The target was the bacterial ribonuclease VapC.

Target sequence: MIVLDTHALVWWATGSDELSDPARAAIDRELQDGQIIVSAISAWEVAMLVERERLVLAMDVDTWLATIADIDAISFVPVDTEIATKSVHLPGDFHKDPADRMIVATARKLAVPLVTRDEKIRAYSHVKTIW

Starting minibinder sequence: SAAIERHLAKFAELIRGAARVDMPVEEKVRVLASLFFLSVKKQVPSLDRGKVMEYVMAFLREIFRRAKETGDPEQTARDVDRLIELLRELLASQ

Predicted starting complex, target first:
């Protein structure tokens, strides 16, 4: 089981070369024999990127997200009250926006690695990362 | 299988819709090919990503080039139907 951050989700699903070889290998293993977790906050972030014309998907964002959610190994998980409060109370010195904090809190609650390129998240000692 | 036929039907709809989207052709075909591969991979575990991406992207480039050149939705629909038939055969051969 792994969690994807928003950029890793987009790069993987769009077939981008930005996805690292270790990240692709980890996602391929979980796609076949495991589970890939995506926070619902990443759906919000993708919708915002499309709305702001920072991302173009060849289809409307609802169709793109529904197509991804129909992949058997993929689970979109909500930001419940536990994740929301844990995102505020993350241990150590960690300064990131609310969405990144919620994604990190999700990976910590599930005790699984987070696929991310973000250097601040990769340097954070309280979550295991893959890149 | 019934799951594969549903994915093929959905892919045909996505291609026809994307013919009207104004974006760089290389990104458009890559997004579509990637979603197709990911949607069918579980049902066809032997499917090679590189082979599928190369094959589907090449076909989609030609479909979108002809759609722009002719402006004929019926020709685009026939081209899409041809790709879907070829994909059905490819998936069955795995």
């Amino acid at each position: 089981m792994i969690v994807l951050d928003t950029h890793a989700l987009v790069w993987w699903a769009t077939g981008s070369d930005e996805l690292s070889d270790p990240a692709r290998a980890a996602i391929d293993r979980e796609l076949q024999d495991g589970q890939i977790i995506v926070s619902a906050i990443s759906a919000w972030e993708v919708a915002m990127l499309v709305e702001r014309e920072r991302l173009v998907l060849a289809m409307d964002v609802d169709t793109w997200l529904a197509t991804i959610a129909d992949i058997d190994a993929i689970s979109f998980v909500p930001v419940d009250t536990e994740i929301a409060t844990k995102s505020v109370h993350l241990p150590g010195d960690f300064h990131k926006d609310p969405a990144d904090r919620m994604i990190v809190a999700t990976a910590r609650k599930l005790a699984v690695p987070l696929v991310t390129r973000d250097e601040k998240i990769r340097a954070y000692s309280h979550v295991k990362t893959i890149w | 299988s019934a799951a594969i036929e549903r994915h093929l039907a959905k892919f045909a709809e996505l291609i026809r819709g994307a013919a009207r989207v104004d974006m760089p052709v290389e990104e458009k075909v890559r997004v579509l090919a990637s979603l197709f591969f990911l949607s069918v991979k579980k049902q066809v575990p032997s499917l090679d990503r590189g082979k599928v991406m190369e094959y589907v992207m090449a076909f989609l480039r030609e479909i979108f080039r002809r759609a722009k050149e002719t402006g004929d939705p019926e020709q685009t629909a026939r081209d899409v139907d041809r790709l879907i038939e070829l994909l059905r055969e490819l998936l069955a051969s795995q």

All structures and effects on binding described here were computed predictions, not measurements.

The first design carried the replacement A18M, which was predicted to weaken binding greatly. In the binder's first helix, A18 had only grazed target A58, and with methionine there the complex could not be modelled reliably. The longer side chain may have had no room. The starting sequence remained the best design so far.

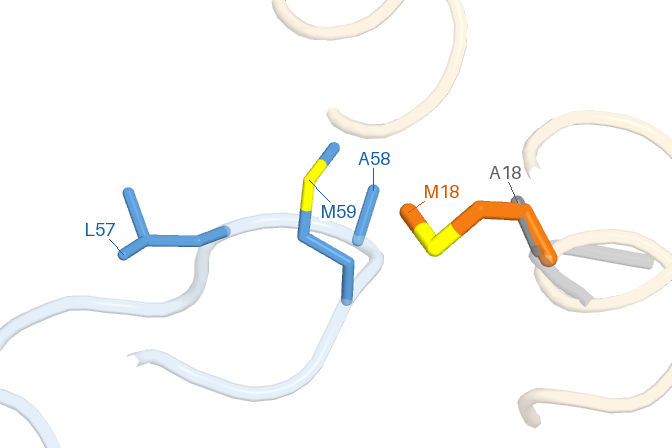
A18M laid onto the earlier pose, with the old side chain in gray, the new one in orange and target L57, A58 and M59 in blue. Dashes in these pictures mark polar contacts in a single prediction; some don't hold up in repeat predictions, and the text doesn't count them.

K42R, in the binder's second helix, had a large positive predicted effect. Lysine had simply rested against target D72. Arginine lay against both D72 and A73 and formed hydrogen bonds to the target backbone at E30, L31, Q32 and G34. Its guanidinium group can donate hydrogen bonds in several directions, which probably suited the carbonyls exposed at the end of this target helix. K42R was carried forward.

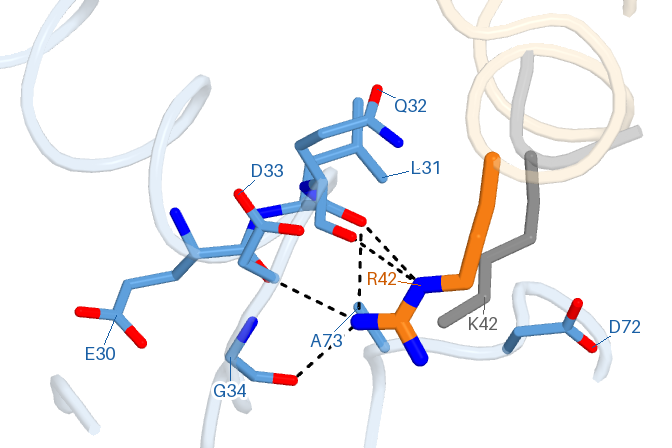
K42R beside target residues E30 to G34, D72 and A73.

With L38K, the design was far inferior by the score to the best design so far. L38, in the second helix, had nestled against target W12 and I71, whereas the lysine variant gave no dependable bound arrangement. Placing a charge against these nonpolar side chains was probably costly, and leucine was kept.

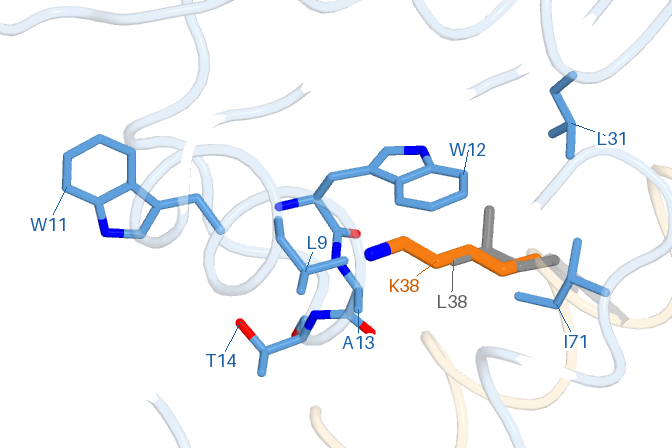
L38K superimposed on the earlier pose, near target W12, A13, L31 and I71.

The replacement R42W was predicted to diminish binding sharply. Tryptophan touched target L31, D72 and A73 and made a hydrogen bond to D72, but arginine's bonds to the backbone disappeared. Binder P45 also lost target Q32, while binder A18 gained contact with target A58. A broad ring apparently could not make up for the lost polar network, so R42 stayed.

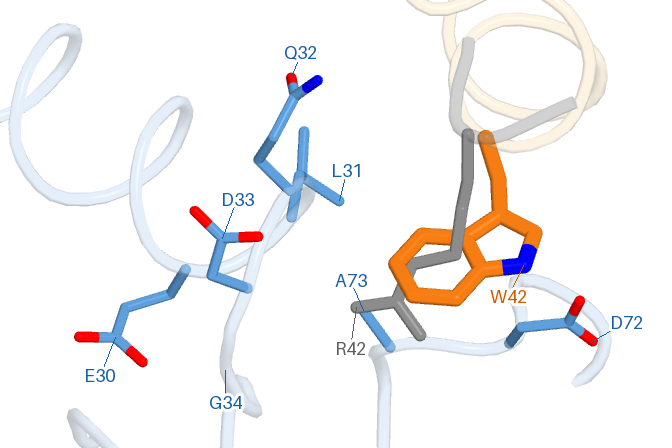
R42W with target E30 to G34, D72 and A73.

P45N, in the loop after the binder's second helix, had a strongly negative predicted effect and was set aside. Asparagine met target Q32 as proline had. However, binder S34 and R42 lost their hydrogen bonds to the backbone of target A13 and E30, respectively, and binder V21 parted from target A58. These scattered losses suggested that a more flexible loop altered how the binder sat.

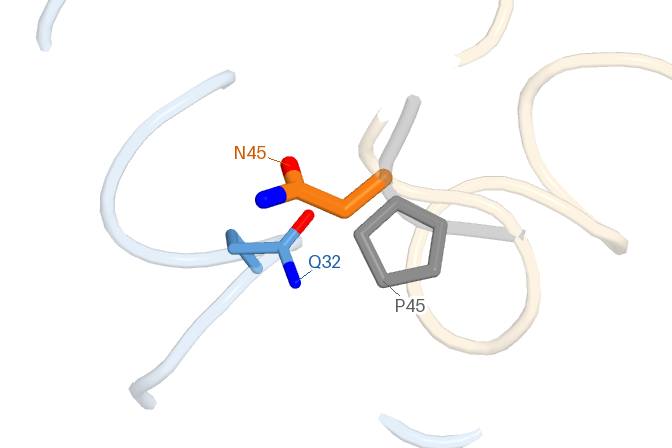
P45N next to target Q32.

S39L was predicted to strengthen binding. The small serine in the second helix had scarcely reached target T67 and I71, while leucine lay against T67, D70 and I71. Filling this space with a nonpolar side chain seemed to outweigh the loss of a salt bridge between binder R6 and target D70. S39L joined K42R in the best design so far.

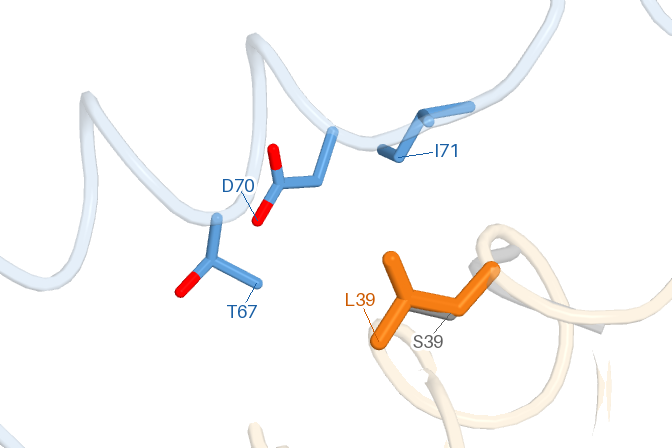
S39L facing target T67, D70 and I71.

The R42M design was much inferior by the score and was dropped. Methionine retained only the contact with target D72, its side chain having no donors for the backbone carbonyls. Binder L14, L39 and P45 also lost touch with target M59, I71 and Q32, respectively, although binder K28 reached target A58. Length and flexibility alone appeared insufficient at position 42.

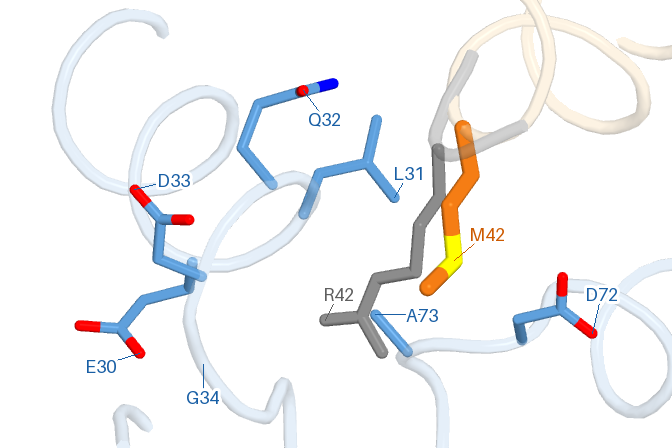
R42M shown against target E30 to G34, D72 and A73.

For A18F, the predicted effect was large and negative. Where alanine had lightly brushed target A58, phenylalanine left the binder without a trustworthy placement, so there were no new contacts to interpret. Taken with A18M, this suggested that the position could not accommodate bulk, and alanine was retained.

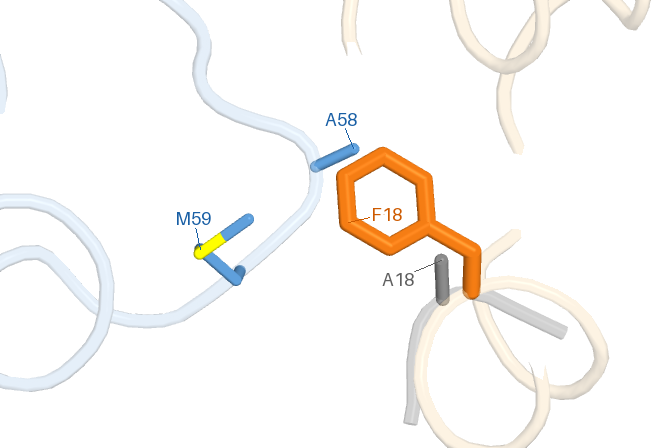
A18F overlaid on the earlier pose, beside target A58 and M59.

R30S was predicted to weaken binding substantially. From the second helix, R30 had made a hydrogen bond to the backbone of target T14 and leaned on G15. Serine made only marginal contact with T14, presumably because it was too short to span the gap. Arginine remained in place.

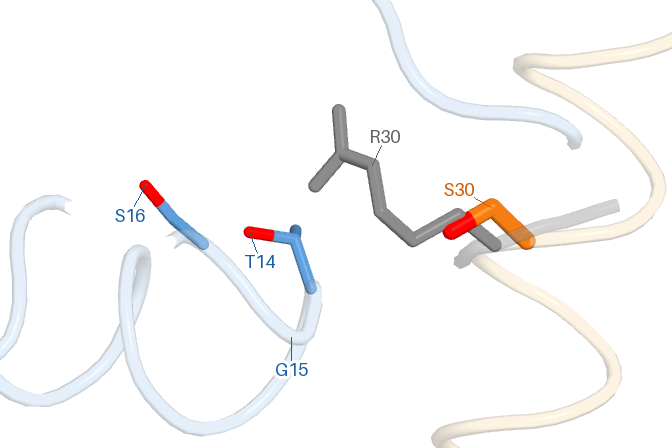
R30S near target T14, G15 and S16.

The predicted effect of S34N, also in the second helix, was roughly neutral. Serine had bonded to the backbone of target A13 and G15 and touched T14, whereas asparagine bonded to the backbone of W12 and A13 and touched T14 and G15. Binder R30, L35 and L38 lost contacts with target G15, M59 and A13, respectively. Either small polar side chain seemed able to serve this backbone, and the best design so far kept serine.

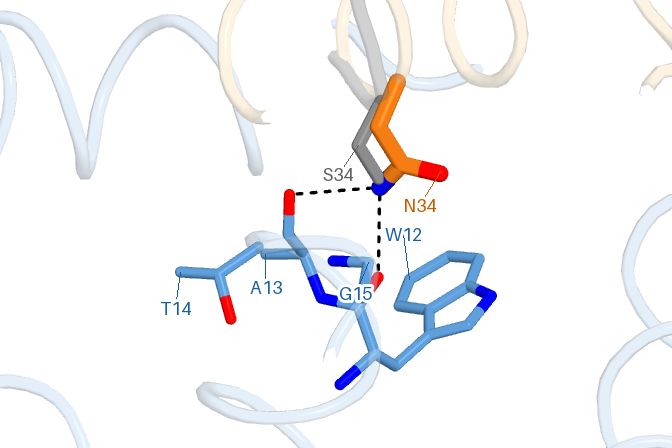
S34N alongside target W12, A13, T14 and G15.

P45V was predicted to diminish binding greatly and was not adopted. Valine lay against target Q32 just as proline had, so the contacts did not explain the result.

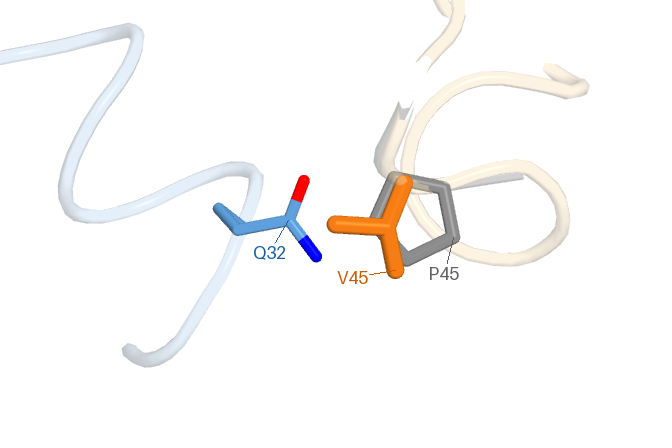
P45V beside target Q32.

With P45Y, the design was far inferior by the score. Tyrosine preserved the contact with target Q32, but binder R42 lost its hydrogen bond to that residue's backbone. Since polar, branched and aromatic replacements all touched Q32 and all fared poorly, proline's contribution probably lay in restraining the binder's loop. It was kept.

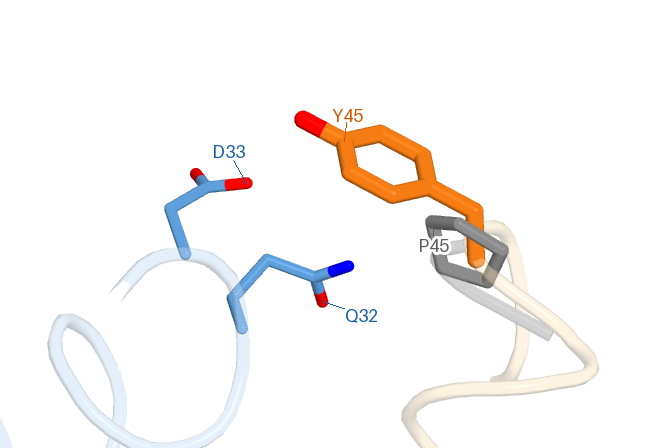
P45Y near target Q32 and D33.

R42L had a large negative predicted effect. Leucine touched only target L31, giving up arginine's backbone hydrogen bonds and its contacts with target D72 and A73. Binder L39 drew away from target D70 and I71, and binder V21 left target A58, which binder K28 now met. Like tryptophan and methionine, leucine apparently could not stand in for a group that bonds to several carbonyls at once, and R42 remained.

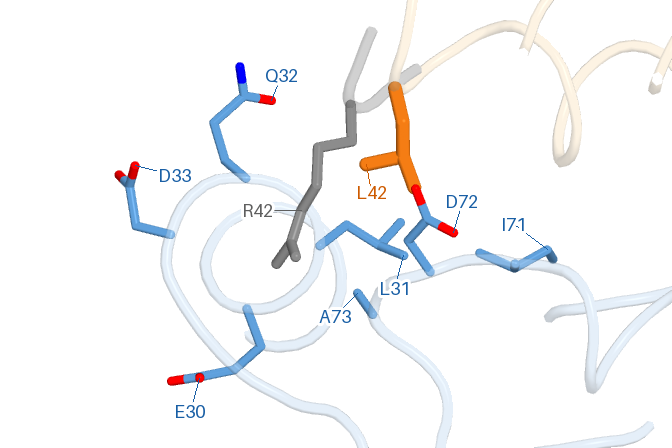
R42L with target E30 to D33, I71, D72 and A73.

The replacement V31Q, in the second helix, was predicted to boost binding. Valine had contacted only target T14. Glutamine kept that contact, extended to L57 and A58, and formed hydrogen bonds to the target backbone at V56 and A58. Its longer reach and an amide that both donates and accepts hydrogen bonds likely suited this target loop. V31Q was carried forward with K42R and S39L.

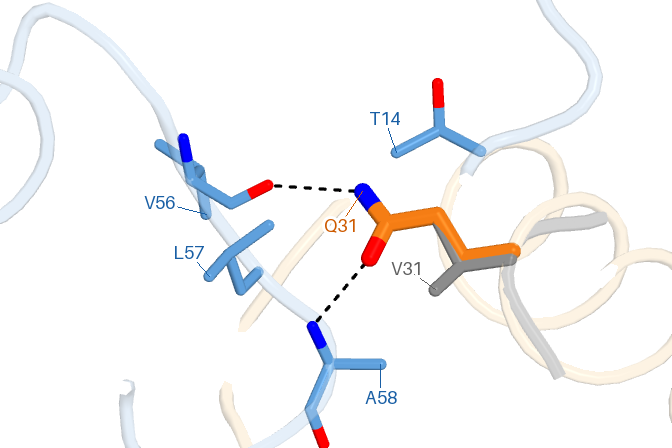
V31Q among target T14, V56, L57 and A58.

V21I, in the loop after the binder's first helix, left predicted binding essentially unchanged. Valine had touched target A58, and isoleucine reached M59 as well, while binder L32 gained a contact with target A58. The extra nonpolar contact apparently added little, and valine was retained.

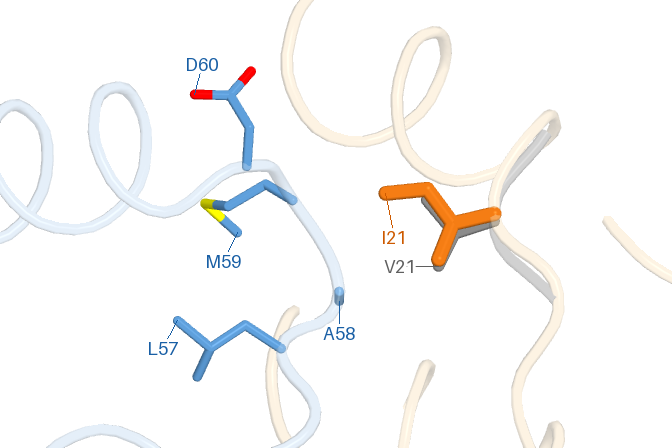
V21I beside target L57, A58, M59 and D60.

L39P was predicted to weaken binding severely. Leucine had lain against target T67, D70 and I71, but proline reached only I71. Binder K10, R42 and P45 also lost contact with target T67, D72 and Q32, respectively. Proline lacks the backbone amide hydrogen that a helix uses for its internal bonds, so it may have distorted the second helix as well as leaving space unfilled. Leucine was kept.

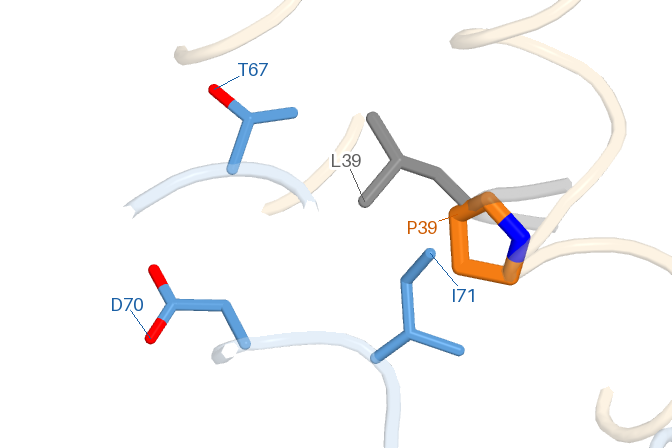
L39P facing target T67, D70 and I71.

The best design overall combined V31Q, S39L and K42R. It was far superior by the score to the starting sequence, and its interface was predicted with confidence.

Final minibinder sequence: SAAIERHLAKFAELIRGAARVDMPVEEKVRQLASLFFLLVKRQVPSLDRGKVMEYVMAFLREIFRRAKETGDPEQTARDVDRLIELLRELLASQ

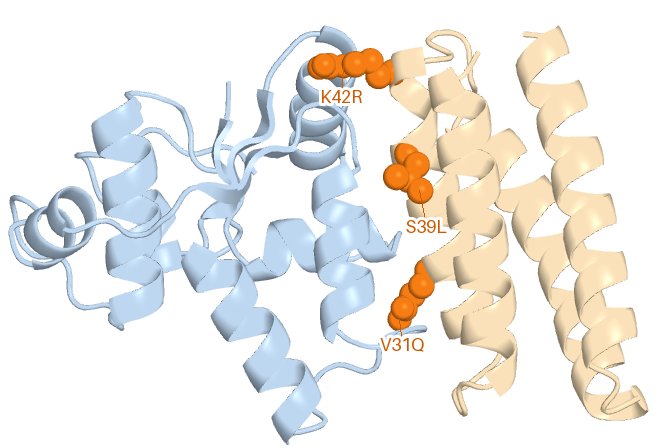
The whole final complex, with the target in pale blue, the binder in pale orange and the side chains of V31Q, S39L and K42R as orange spheres.

Against this target, the predictions favored a binder whose second helix pairs nonpolar packing with hydrogen bonds to the target's backbone. The bonds came from arginine at position 42, reaching target E30, L31, Q32 and G34; glutamine at 31, reaching target V56 and A58; arginine at 30, reaching target T14; and a small polar residue at 34, either serine or asparagine, beside target W12 to G15. For packing, the predictions favored leucine at 38 against target W12 and I71, and leucine at 39 against target T67, D70 and I71. Outside that helix, they favored a small alanine at binder position 18 and proline at 45, while valine and isoleucine served about equally at 21. They disfavored bulk at 18, a short side chain at 30, a positive charge at 38, proline at 39, hydrophobic substitutes for arginine at 42, and every replacement tried for the loop proline at 45.